# Nanobody mutations against a Bacillales acyl-CoA thioesterase

Target, an acyl-CoA thioesterase from Bacillales: MAYSETTIEVRYAETDQMGVVYHANYLAWLEIGRKNFMDDLHLSYYEMEQEGYFMPVLDVSLHYVSPLRYGQNAVVRTWLKGYDGIRTIYGYEVRIEKTGHIALIGETKHACVRKDNFKPVAMRRVLKKWDNKYQELIKAGSEG

Starting nanobody, numbered sequentially along its chain: EVQLVESGGGLVQAGGSLRLSCVASGILTRHNRLAWYRQPPGNERDWVATITALLIDYADSVKGRFTVSRDNAKNTLYLQMNSLEPEDTATYYCWDSRRKIWGQGTLVTVSS

Backbone model:
Amino acid sequence: MAYSETTIEVRYAETDQMGVVYHANYLAWLEIGRKNFMDDLHLSYYEMEQEGYFMPVLDVSLHYVSPLRYGQNAVVRTWLKGYDGIRTIYGYEVRIEKTGHIALIGETKHACVRKDNFKPVAMRRVLKKWDNKYQELIKAGSEG
Amino acid sequence: EVQLVESGGGLVQAGGSLRLSCVASGILTRHNRLAWYRQPPGNERDWVATITALLIDYADSVKGRFTVSRDNAKNTLYLQMNSLEPEDTATYYCWDSRRKIWGQGTLVTVSS
Repeated sequence: MAYSETTIEVRYAETDQMGVVYHANYLAWLEIGRKNFMDDLHLSYYEMEQEGYFMPVLDVSLHYVSPLRYGQNAVVRTWLKGYDGIRTIYGYEVRIEKTGHIALIGETKHACVRKDNFKPVAMRRVLKKWDNKYQELIKAGSEG
Repeated sequence: EVQLVESGGGLVQAGGSLRLSCVASGILTRHNRLAWYRQPPGNERDWVATITALLIDYADSVKGRFTVSRDNAKNTLYLQMNSLEPEDTATYYCWDSRRKIWGQGTLVTVSS
């Protein structure tokens, strides 16, 4: 399975009263991982938006396994979990860098919309560069 | 702090080949996003090639002539340049996009 990894240093401001990363701050880390995954494919939200489209998040699913704390580094692993030309599903795994223990397992679901009216469109019809690369990734992963 | 050091530049005749190396002082993994750029005399830096965990890509002007690769055990990024042309004359830089670090550059001169 093709994936990208991003290392994130836990900042003091990202922790809460319990001394652990506040649960909502993981979402920002997943976004960084998703951006870097797209960067690794030479894809970007900026280019998509210049072509007249947005890629909003429709669903987020997070499972918190163990905490991360200030002083640790997190490794965000991101991959394309599902793609059918219309909907995109990213998978995520956040690990504590030093121990390798899983901190979080996540999934986000996305759709492509027109920038001017937020009406949905099929990515396979309007964003050929993205469609070609994501179809290749899903095809390569279907045997494994 | 991580540093990148290029080597392998020099004077070569048109049609010749060179292999450039970029050695990182820190650990490289397949997940580093690494690239080669070049700066012709008096011009801006131009993108040449990128290698990531997911793809390898080249500028149109070098496709089929240049090959990028890496050896993570040696913390080294390579650029194999074949069928060199005078227009390939430039200072070549390696770039780590996630650390935002440039190397010092290595000069390649292609004579006609």

All structures here, and every gain, loss or tie in binding, are computed rather than measured.

## Round 1: D57N

D57N is predicted to bind more weakly than the starting design, which remains the baseline. In the binder's CDR2, Asp57 rests against the target's loop residue His42. Asparagine has a similar shape without the charge, so charge may matter here, but the variant cannot be placed reliably enough to tell.

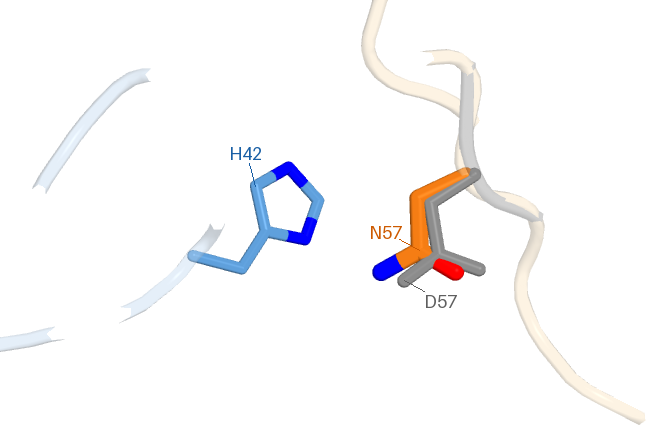
D57N overlaid on the baseline pose near target His42, with the old side chain gray, the new one orange and target residues blue. Dashes in these pictures mark polar contacts in a single prediction; the description keeps to bonds found in a majority of the models.

## Round 2: A53V + L54I

A53V + L54I is computed to be unfavorable and is dropped. In CDR2, Ala53 only grazes target Tyr3 and Asp40, while Leu54 nestles among target Ala2, Tyr3, Phe37, Asp40 and Leu41. Both replacements branch close to the backbone and could distort this fit. The variant's pose is uncertain, and neither mutation can be blamed alone.

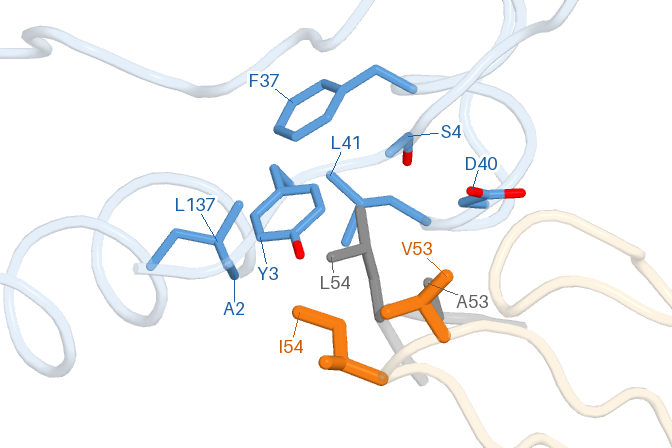
A53V + L54I overlaid on the baseline pose, near target Tyr3, Phe37, Asp40 and Leu41.

## Round 3: T52S

With T52S, the nanobody is predicted to bind more tightly, and this becomes the baseline. Like the threonine, Ser52 in CDR2 touches target Asp40 and hydrogen-bonds to its backbone, so the methyl group appears dispensable. Binder Thr50 and Asp57 stop packing against target His42. These contacts do not explain the gain.

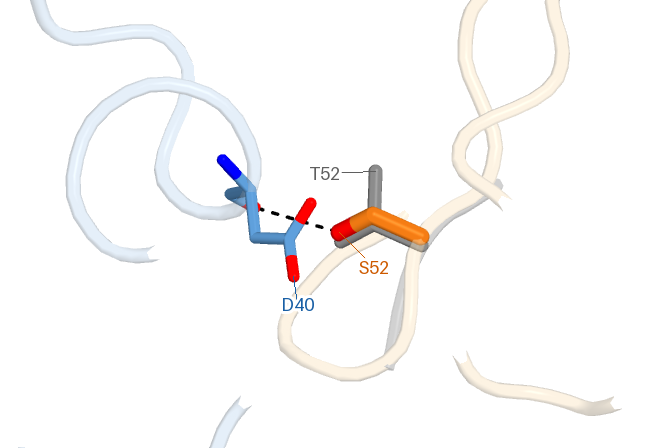
T52S beside target Asp40.

## Round 4: R98W

R98W is computed to be strongly unfavorable and is set aside. Arg98 in CDR3 lies against Asn36 and forms a salt bridge with Asp40, both on a target helix. Tryptophan is rigid and uncharged and cannot supply that bridge, a plausible cause of the loss, although no dependable pose emerges.

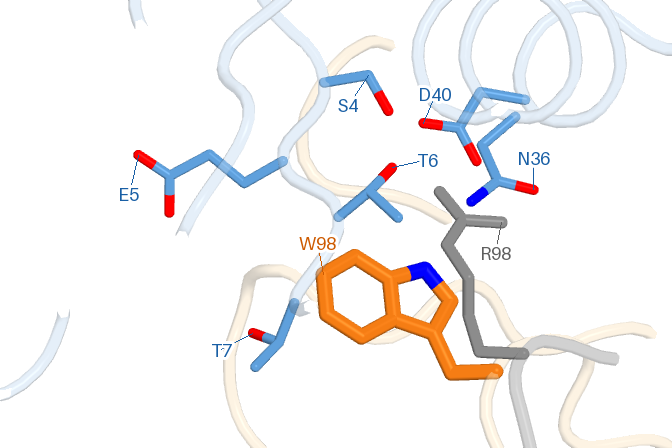
R98W near target Glu5, Asn36 and Asp40.

## Round 5: L55A

L55A is predicted to bind much more tightly and joins T52S in the baseline. Leu55 in CDR2 touches target Asp40 and Leu41, whereas alanine keeps only the Leu41 contact. Nearby, binder Asp57 trades a hydrogen bond to target His42 for packing against it and gains a salt bridge with target Lys133. The smaller side chain may leave room for this charge pair to form.

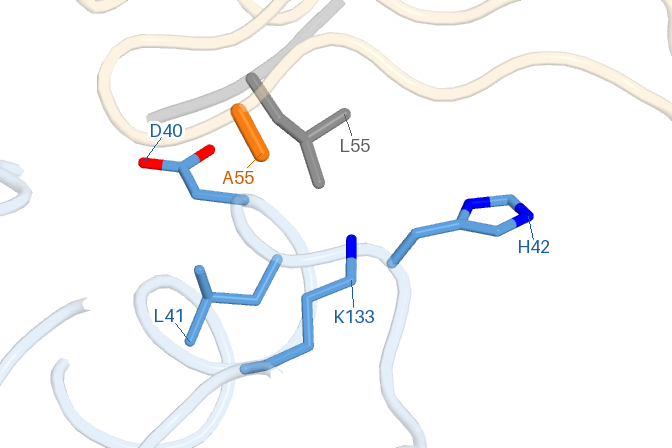
L55A with target Asp40, Leu41, His42 and Lys133.

## Round 6: R33K

Much weaker binding is predicted for R33K, so arginine stays. In this baseline, Arg33 of CDR1 hydrogen-bonds to target Asn36 and forms salt bridges with target Asp39 and Asp40. Lysine still touches Asp39 and bonds to its backbone but loses those links, perhaps because its amine cannot span the same partners as arginine's broad tip. Target His42 also loses contact with binder Trp47, while gaining contacts with binder Thr50 and Asp57.

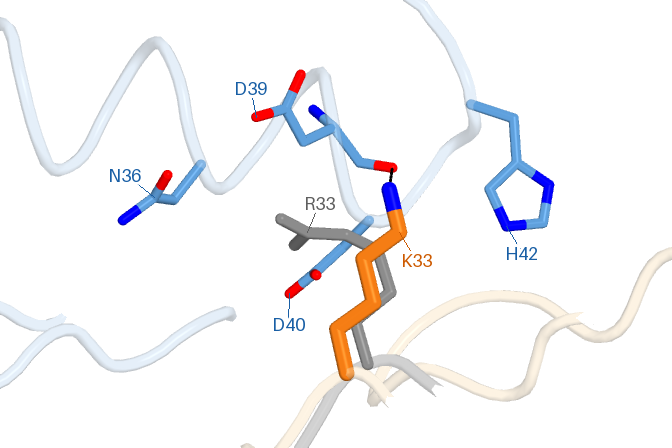
R33K with target Asn36, Asp39, Asp40 and His42.

## Round 7: L54F

L54F is computed to be highly unfavorable and is not kept. Phenylalanine meets the same target residues as leucine, but the binder loses Trp47's contact with target His42 and Asp57's salt bridge to target Lys133, with Asp57 hydrogen-bonding to His42 instead. The larger ring may unsettle the surrounding interface.

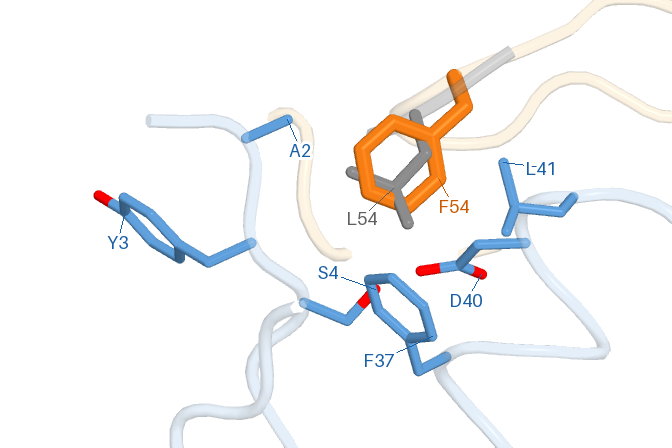
L54F among target Ala2, Tyr3, Phe37, Asp40 and Leu41.

## Round 8: T50A + A55S

T50A + A55S is computed to be favorable, and both enter the baseline alongside T52S. Position 50 in CDR2 has no lasting target contact before or after. Ser55 keeps the contact with target Leu41, and its hydroxyl allows a new hydrogen bond to target Lys133. Binder Arg98 also gains a hydrogen bond to the backbone of target Glu5. The serine offers a likely explanation, but neither mutation is tested alone.

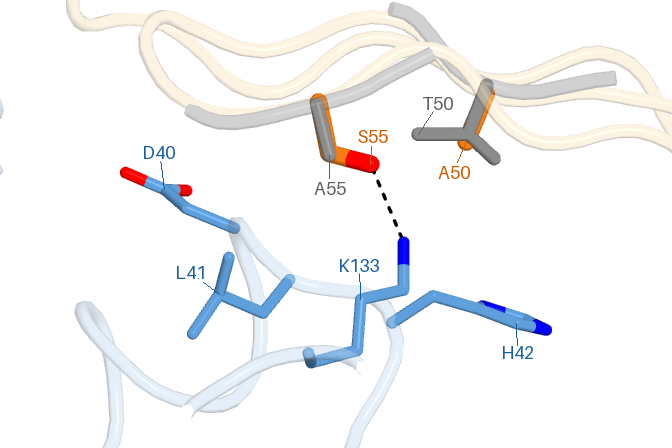
T50A + A55S near target Asp40, Leu41, His42 and Lys133.

## Round 9: L54F

On the updated baseline, L54F is again predicted to bind much more weakly, and leucine stays. This time no reliable pose is found. The repeated loss suggests that the largely nonpolar site around target Tyr3, Phe37 and Leu41 suits leucine's shape better than a flat ring.

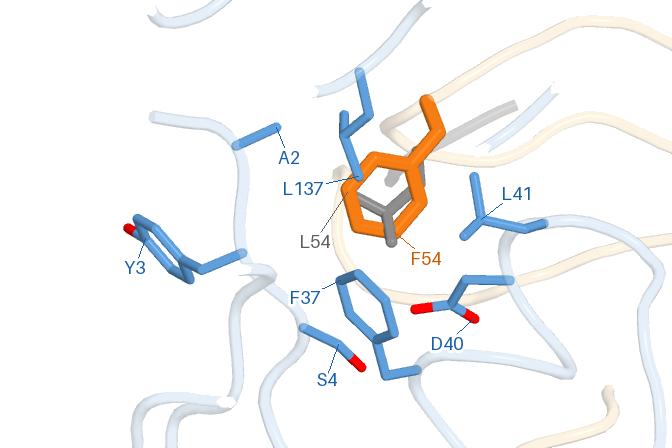
L54F near target Tyr3, Phe37, Leu41 and Leu137.

## Round 10: D57L

D57L is computed to be very unfavorable and is discarded. Leucine still touches target His42 but cannot form the salt bridge with target Lys133. Binder Ser55 leaves target Leu41 and Lys133 to hydrogen-bond with His42 and the Asp40 backbone, and binder Trp47 loses its His42 contact. Together with D57N, this points to a preference for negative charge at position 57.

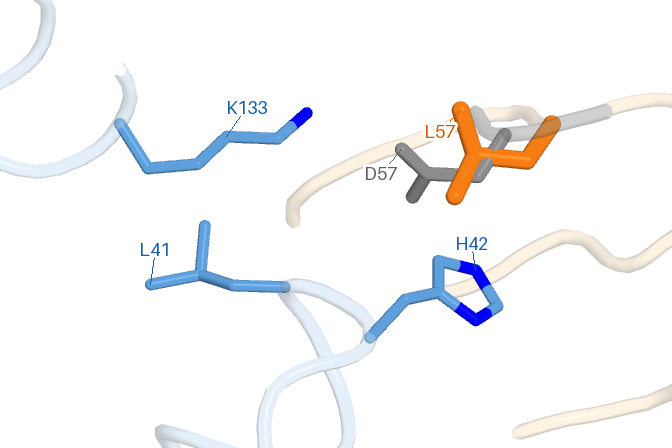
D57L with target Leu41, His42 and Lys133.

## Round 11: L54E + D57P

The pair L54E + D57P is predicted to bind far more weakly, leaving the baseline unchanged. Glutamate would bring a charge into Leu54's mostly nonpolar site, close to target Asp40. Proline removes the partner of target Lys133 and constrains the CDR2 backbone. Either could be costly, and the variant has no trustworthy pose.

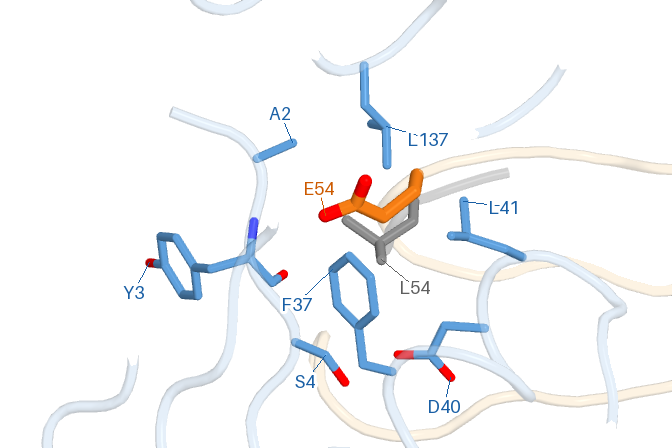
L54E overlaid on the baseline pose, near target Tyr3, Phe37, Asp40 and Leu41.

## Round 12: H31R

H31R is computed to be strongly unfavorable and is not adopted. His31 in CDR1 lies against target Tyr3 and the strand residue Glu5. Arginine leaves both to hydrogen-bond with target Thr7, and the pose shifts. Binder Arg33 gains salt bridges with target Asp39 and Asp40 but loses its bonds to His42 and the Asp39 backbone, while binder Arg98 loses its bond to target Glu5. The new charge pairs apparently do not compensate.

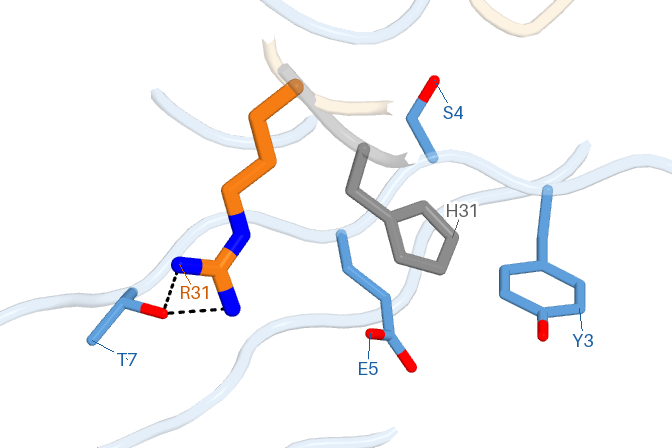
H31R beside target Tyr3, Ser4, Glu5 and Thr7.

## Round 13: H31K

For H31K, binding is also predicted to be much weaker, so histidine stays. Lysine keeps the contact with target Glu5 and bonds to Thr7 but leaves Tyr3, whose backbone now bonds to binder Arg30. Binder Arg33 switches partners as in round 12, and binder Trp47 loses target His42. Both long, basic replacements abandon target Tyr3, suggesting that histidine's compact ring fits better.

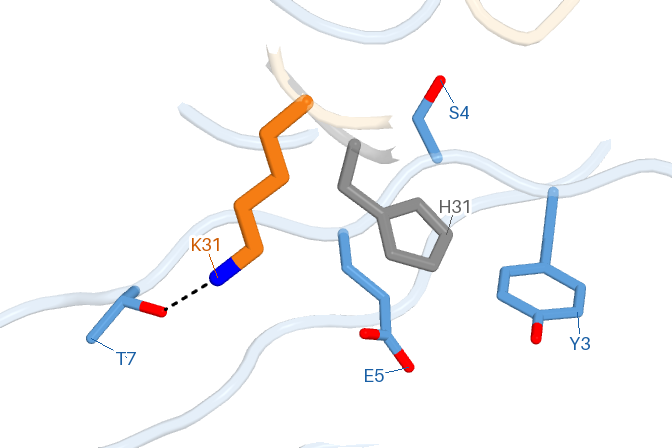
H31K beside target Tyr3, Ser4, Glu5 and Thr7.

## Round 14: R33K

On this baseline, R33K is computed to be roughly neutral and is not carried forward. Here Arg33 touches target Asp39 and hydrogen-bonds to its backbone and to target His42. Lysine preserves all of this and adds a salt bridge with Asp39, which also gains a hydrogen bond from binder Ser97. Unlike in round 6, the arginine has no salt bridges to lose, which may explain the different outcome.

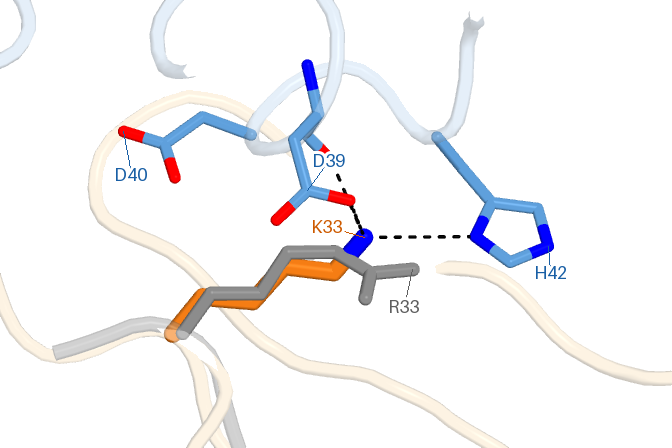
R33K with target Asp39, Asp40 and His42.

## Round 15: S55K + R98N

S55K + R98N is predicted to bind far more weakly and is dropped. Lys55 would put a long, positive side chain beside target Lys133, while Asn98 cannot keep arginine's salt bridge with target Asp40. The pose is unresolved, and the two effects cannot be separated.

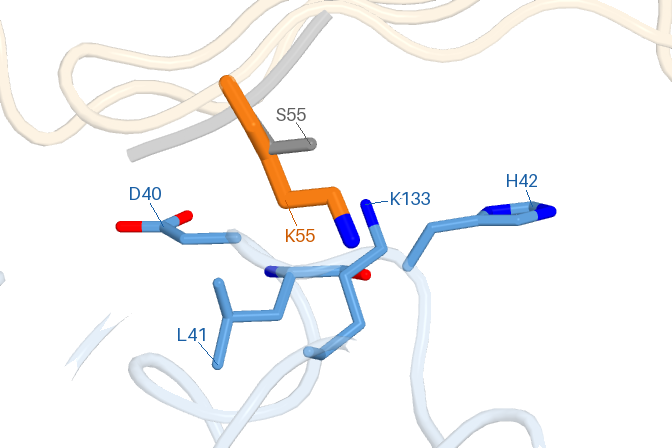
S55K overlaid on the baseline pose, near target Asp40, Leu41, His42 and Lys133.

## The resulting design

The best design comes from round 8 and carries T50A + T52S + L55S relative to the start. It is predicted to bind much more tightly than the starting nanobody, with a confidently modelled interface.

Its sequence: EVQLVESGGGLVQAGGSLRLSCVASGILTRHNRLAWYRQPPGNERDWVAAISALSIDYADSVKGRFTVSRDNAKNTLYLQMNSLEPEDTATYYCWDSRRKIWGQGTLVTVSS

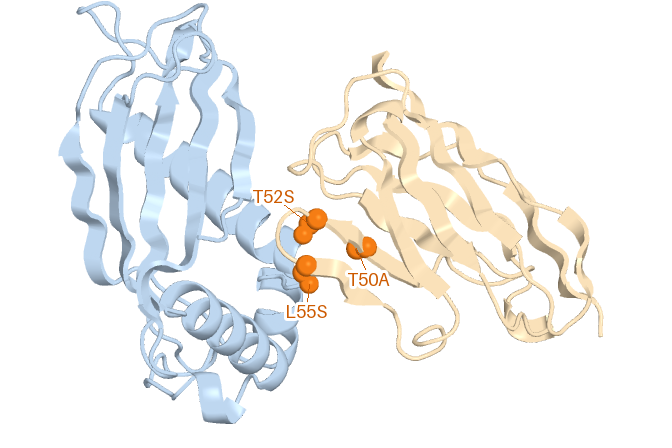
The final complex, with the target pale blue, the binder pale orange and side chains that differ from the start as orange spheres.

## What this target wants

In CDR2, the predictions favor leucine at 54 against target Tyr3, Phe37 and Leu41, and serine at 52 bonding to the target's Asp40 backbone. They also favor a small residue at 55 and aspartate at 57, with Ser55 and Asp57 both engaging target Lys133.

Elsewhere on the binder, they favor His31 against target Tyr3 and Glu5, and Arg98 paired with target Asp40. Position 33 suits a basic residue facing target Asp39, with arginine more dependable than lysine. Framework Trp47 rests against target His42, a contact lost in several unfavorable variants.

The predictions argue against phenylalanine at 54, bulk at 55, long basic side chains at 31, and removing the charge at 57 or 98.